# Designing a minibinder for an HxlR-family regulator

A protein surface that mixes acidic, basic and nonpolar groups poses a difficult chemical problem. A binder must displace water from it, compensate the polar groups it buries, and fit its shape without strain. Our target, an HxlR-family transcriptional regulator from Hyphomicrobiales, presents such a surface across helices, strands and loops.

Target sequence: MPGKTDLATFNCSLARALNDVGDWWTLLIIRDAFLGAQRFSEFQRSLGMARNTLSDRLERLCAAGVLLRGGALARPIYSLTEKGRALAPALVALQQWGDQFASENRPPVVVTDQRGRRLPRVKLVDSDGAEVGPDDLRFRPGPGADERTRARFQAVKSVRKVLK

The starting design is a helical minibinder of 87 residues: GFREFREFLRNPRNRRIFRRQRDAALELLRFVQSGGDYTSRAYRRRYRRLQRQYDRATEELYKASPGELSEGLQNDDFFRYLLRRFQ

All structures and binding outcomes here are computational estimates, and none has been measured. Each round alters the running best and is compared with it.

## Round 1: Asp55Ser/Glu59Ala

The Asp55Ser/Glu59Ala variant, modelled with the target, is seemingly a weaker binder. Both positions lie in the binder's third helix. Asp55 forms a salt bridge with target Arg69 and lies against target Leu73, while binder Glu59 touches target Ala72 and hydrogen-bonds to the Leu73 backbone.

With both side chains shortened and uncharged, no reliable binding arrangement emerges. Losing the carboxylates is a plausible cause, though their effects cannot be separated. The starting design remains the running best.

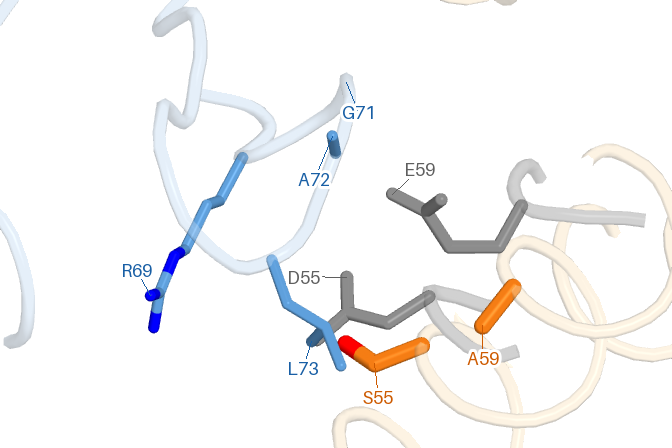
Asp55Ser/Glu59Ala near target Arg69, Ala72 and Leu73, with old side chains in gray, new ones in orange and target residues in blue. The close-ups each come from a single predicted structure, whose polar contacts are dashed; only those that persist from model to model count as bonds in the text.

## Round 2: Tyr47Trp/Arg84Lys

The predicted interface for Tyr47Trp/Arg84Lys is about as good as that of the running best. Binder Tyr47, in helix 3, rests on target Cys62 and Ala63. Tryptophan covers both and also reaches target Glu59. In binder helix 5, Arg84 only grazes target Glu82, and lysine finds no lasting partner. Binder Gln33 also comes to touch target Lys83.

A larger ring evidently fits, but added contact need not mean added affinity. Neither substitution is kept.

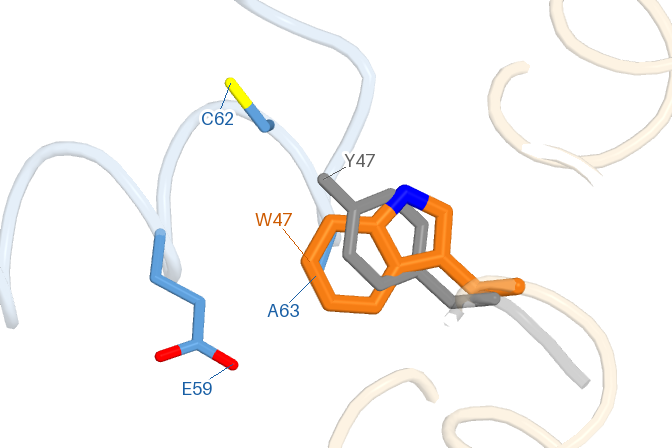
Tyr47Trp beside target Glu59, Cys62 and Ala63.

## Round 3: Thr39Asp/Arg80Lys

Thr39Asp/Arg80Lys is predicted to enhance affinity for the target. Binder Thr39, in a loop, has no stable partner, whereas aspartate forms a salt bridge with target Arg60. In binder helix 5, Arg80 sits near the like charge of target Arg85, and lysine makes no persistent contact. Elsewhere, binder Tyr43 settles against target Ala63, and binder Arg44 pairs with target Glu59.

Adding an attraction and easing a repulsion could both help, so neither substitution earns sole credit. The pair is carried forward.

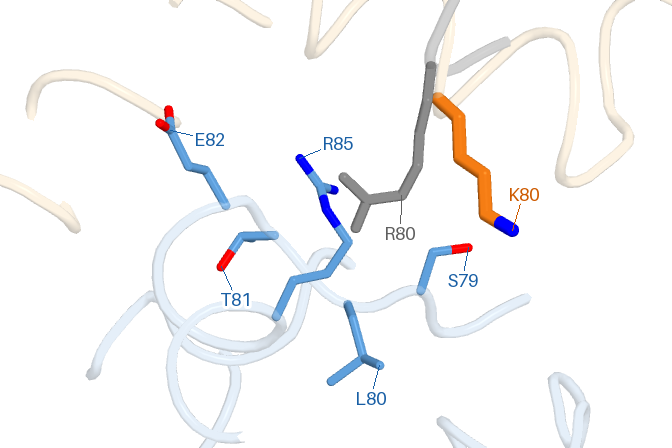
Arg80Lys with target Ser79, Leu80, Thr81, Glu82 and Arg85.

## Round 4: Tyr54Gln/Asn75Val

Tyr54Gln/Asn75Val yields a binder expected to grip the target less firmly than the running best. Binder Tyr54, in helix 3, lies over target Gly70, and the binder's loop residue Asn75 brushes target Ile77. The variant cannot be placed on the target with confidence.

Glycine leaves its backbone open to a flat ring, and flexible, polar glutamine may cover it poorly. The valine could also be responsible. Both are discarded.

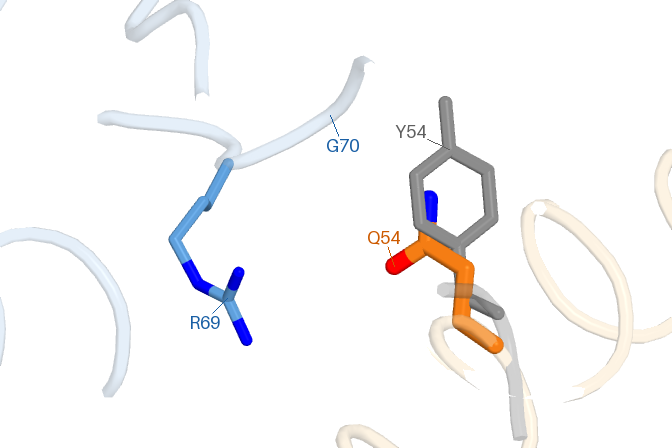
Tyr54Gln next to target Arg69 and Gly70.

## Round 5: Val32Tyr

Against the target, Val32Tyr makes for a much worse binder in the prediction. Val32, in binder helix 2, fits against target Ala63 and Gly65. With tyrosine there, modelling finds no convincing complex.

Such small target residues allow a helix to approach closely, and a bulky ring probably has no room in the gap. Valine stays.

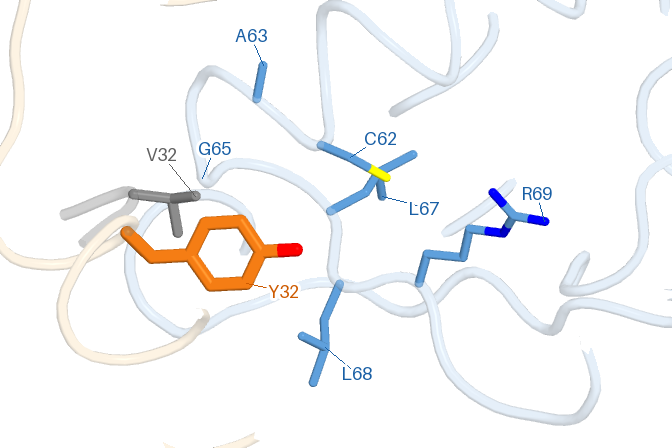
Val32Tyr near target Ala63, Gly65 and Leu68.

## Round 6: Tyr47Asp/Leu83Met

In the modelled complex, Tyr47Asp/Leu83Met appears to be a far weaker binder. Before the change, binder Tyr47 covers target Cys62 and Ala63, and Leu83, in binder helix 5, lightly touches target Leu68 and Leu80. Afterwards, the binding geometry is uncertain.

Aspartate removes a broad packing surface and brings negative charge near target Glu59. That is the likelier explanation, although methionine is not tested alone. The running best is unchanged.

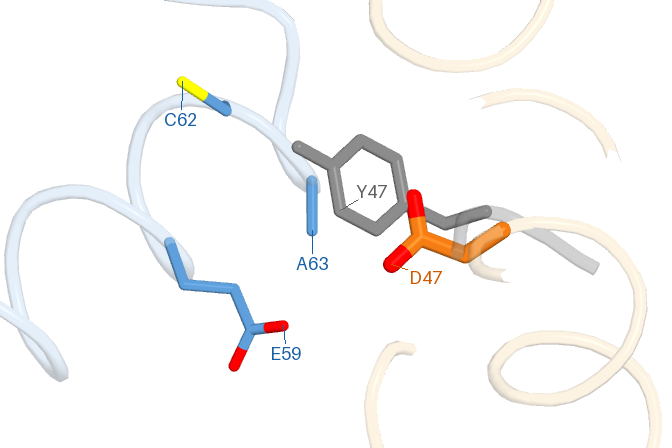
Tyr47Asp, with the variant superimposed on the earlier design's pose, beside target Glu59, Cys62 and Ala63.

## Round 7: Tyr54Glu

The computed interface for Tyr54Glu is far worse than that of the running best. The binder loses the ring that covers target Gly70, and no dependable bound position is found.

Target Arg69 is adjacent, but a nearby opposite charge does not guarantee a salt bridge. Position 54 more likely faces a patch where stripping water from a carboxylate is costly. Glutamate is not retained.

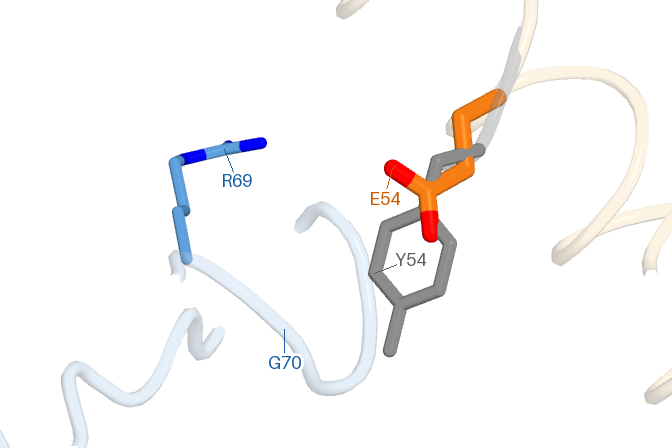
Tyr54Glu alongside target Arg69 and Gly70.

## Round 8: Tyr54Leu

The Tyr54Leu substitution is predicted to be roughly neutral for affinity. Leucine gives up tyrosine's contact with target Gly70 and only skims target Leu68 and Arg69. Binder Arg84 also moves near the like charge of target Arg85.

Since leucine is tolerated and glutamate is not, nonpolar character seems to matter more here than the particular contact with Gly70. The running best keeps tyrosine.

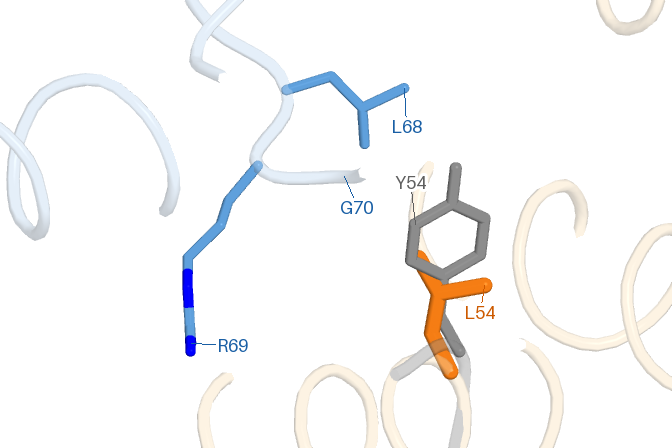
Tyr54Leu with target Leu68, Arg69 and Gly70.

## Round 9: Tyr47Phe

Tyr47Phe yields a binder that, in the model, holds the target about as firmly as the running best. Phenylalanine rests on target Cys62 and Ala63 just as tyrosine does.

The hydroxyl therefore seems dispensable. Together with the tryptophan variant, this suggests that several aromatic rings can serve at binder position 47. The substitution is not adopted.

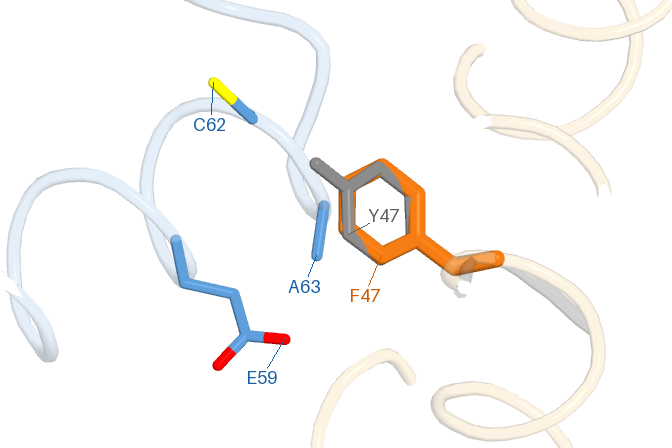
Tyr47Phe next to target Glu59, Cys62 and Ala63.

## Round 10: Gln74Asp

Gln74Asp makes for an essentially unchanged binder, according to the prediction. At this position in binder helix 4, both glutamine and aspartate make only glancing contact with target Gly71, Ala72 and Ile77.

The side chain probably remains largely in water, where an unpaired charge costs little. Glutamine stays.

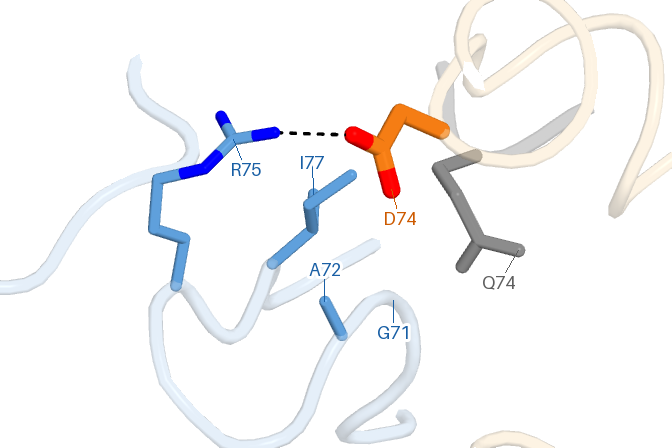
Gln74Asp near target Gly71, Ala72, Arg75 and Ile77.

## Round 11: Asp39Tyr

Modelled with the target, the Asp39Tyr variant is seemingly a weaker binder. The binder loop trades its salt bridge with target Arg60 for ring contact with target Asn19.

The new packing apparently does not repay the lost charge pair. This supports a role for Asp39 in round 3, without showing what Lys80 contributes. Aspartate is retained.

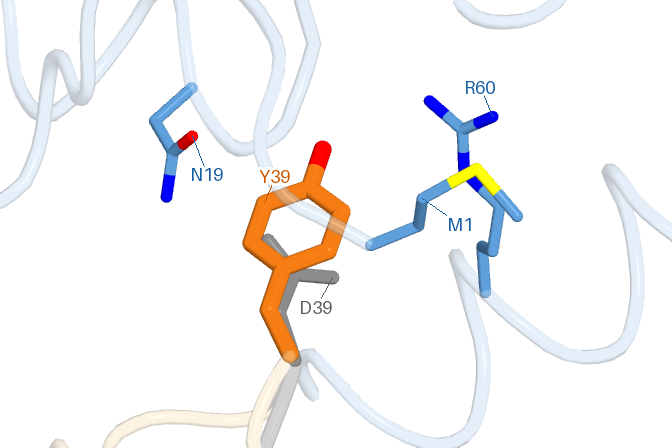
Asp39Tyr with target Met1, Asn19 and Arg60.

## Round 12: Asp55Trp/Glu59Asp

The predicted interface for Asp55Trp/Glu59Asp falls far below that of the running best. Binder Asp55 normally pairs with target Arg69, and binder Glu59 hydrogen-bonds to the backbone of target Leu73, which both side chains touch. The variant has no trustworthy docked arrangement.

Tryptophan replaces charge with bulk, while aspartate keeps the charge but shortens its reach. Either could disrupt this region, and both are dropped.

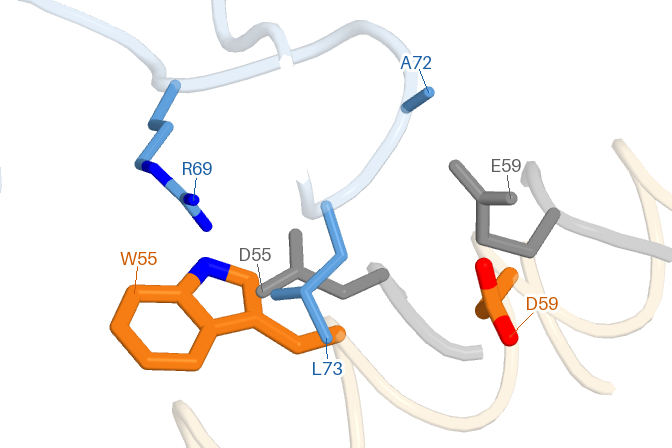
Asp55Trp/Glu59Asp beside target Arg69, Ala72 and Leu73.

## Round 13: Asp76Pro

The Asp76Pro substitution greatly enhances predicted affinity. Asp76, at the start of binder helix 5, hydrogen-bonds to target Ser79. Proline instead nestles against target Gln38 and Ile77, and its backbone hydrogen-bonds to Gln38. Binder Leu83 now meets Ser79, although binder Arg84 approaches target Arg85.

Proline suits the first turn of a helix, where its missing amide hydrogen costs little. It may steady the backbone while supplying nonpolar surface, outweighing the lost bond and the like-charge pairing. This variant becomes the running best.

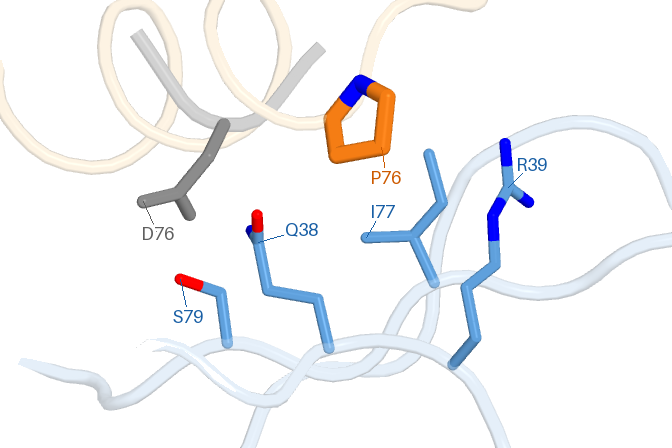
Asp76Pro among target Gln38, Arg39, Ile77 and Ser79.

## Round 14: Tyr54Phe

Tyr54Phe yields a binder predicted to grip the target more firmly. In the running best, binder Tyr54 now only grazes target Leu68, Arg69 and Gly70. Phenylalanine sits properly against Leu68, and binder Thr58 regains contact with target Gly71.

Removing the hydroxyl probably lets the ring settle onto the leucine without burying a polar group. That fits the poor results with glutamine and glutamate and the tolerance of leucine. Phe54 is carried forward.

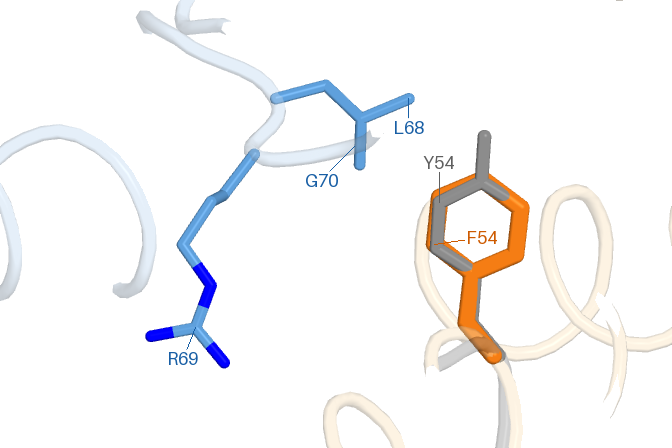
Tyr54Phe with target Leu68, Arg69 and Gly70.

## Round 15: Thr58Leu

Against the target, Thr58Leu makes for a much poorer binder in the model. Thr58, in binder helix 3, touches target Gly71, whereas leucine shifts to Gly70. Two hydrogen bonds disappear: binder Glu59 to the backbone of target Leu73, and the backbone of binder Pro76 to target Gln38.

The larger side chain may wedge the surfaces apart, so that a local change damages contacts farther away. Threonine stays.

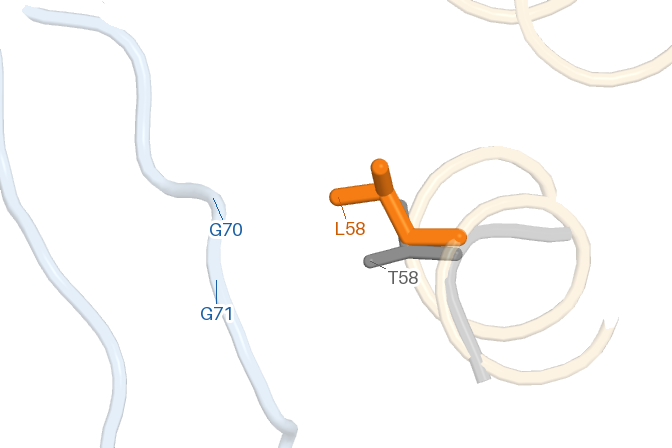
Thr58Leu next to target Gly70 and Gly71.

## Round 16: Asn11Asp

The modelled Asn11Asp variant seems no different as a binder. Neither asparagine nor aspartate in this binder loop makes lasting contact with the target, which is consistent with the neutral result. The substitution is not kept.

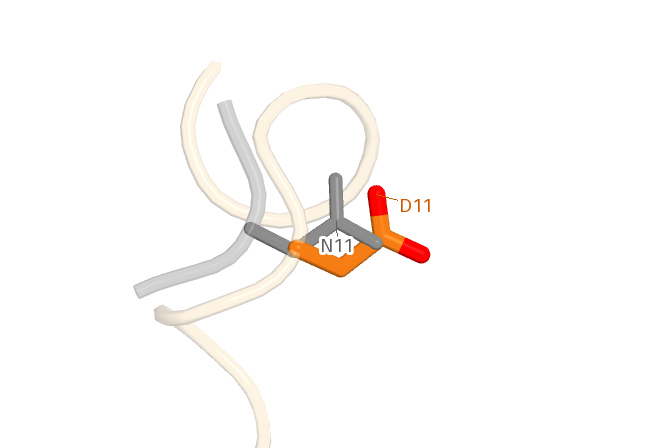
Asn11Asp, with no target residue close enough to be drawn.

## The final design

The best design overall comes from round 14 and carries Thr39Asp/Tyr54Phe/Asp76Pro/Arg80Lys. It is predicted to bind far better than the starting design, and its interface is modelled with confidence.

Final sequence: GFREFREFLRNPRNRRIFRRQRDAALELLRFVQSGGDYDSRAYRRRYRRLQRQFDRATEELYKASPGELSEGLQNPDFFKYLLRRFQ

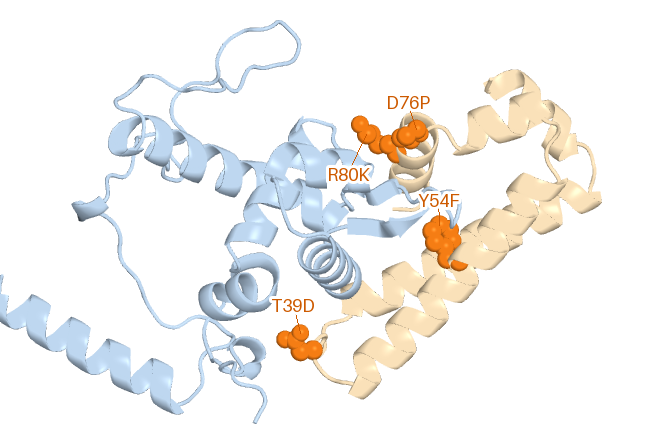
The final complex, with the target in pale blue, the binder in pale orange and side chains that differ from the start as orange spheres.

## What this target wants from a binder

The predictions favor a nonpolar cluster around target Leu68, formed by binder Leu28, Leu29, Phe54, Phe79 and Leu83. Of these, only position 54 is tested alone, and phenylalanine does best there. They also favor proline at binder position 76, against target Gln38 and Ile77, and an aromatic ring at 47, over target Cys62 and Ala63.

Polar contacts flank this packing. Binder Arg44 and Arg48 pair with target Glu59, while binder Tyr43 and Gln51 hydrogen-bond to the target backbone. The predictions favor keeping binder Asp55 and Glu59, which engage target Arg69 and Leu73, though they are only changed together. Aspartate is preferred to tyrosine at binder position 39, but its salt bridge with target Arg60 is not a steady feature of the final model.

Finally, the predictions favor compact side chains where the binder faces alanine and glycine, as Val32 and Thr58 do. Avoid added bulk at those two positions, and avoid negative charge at 54 and probably at 47.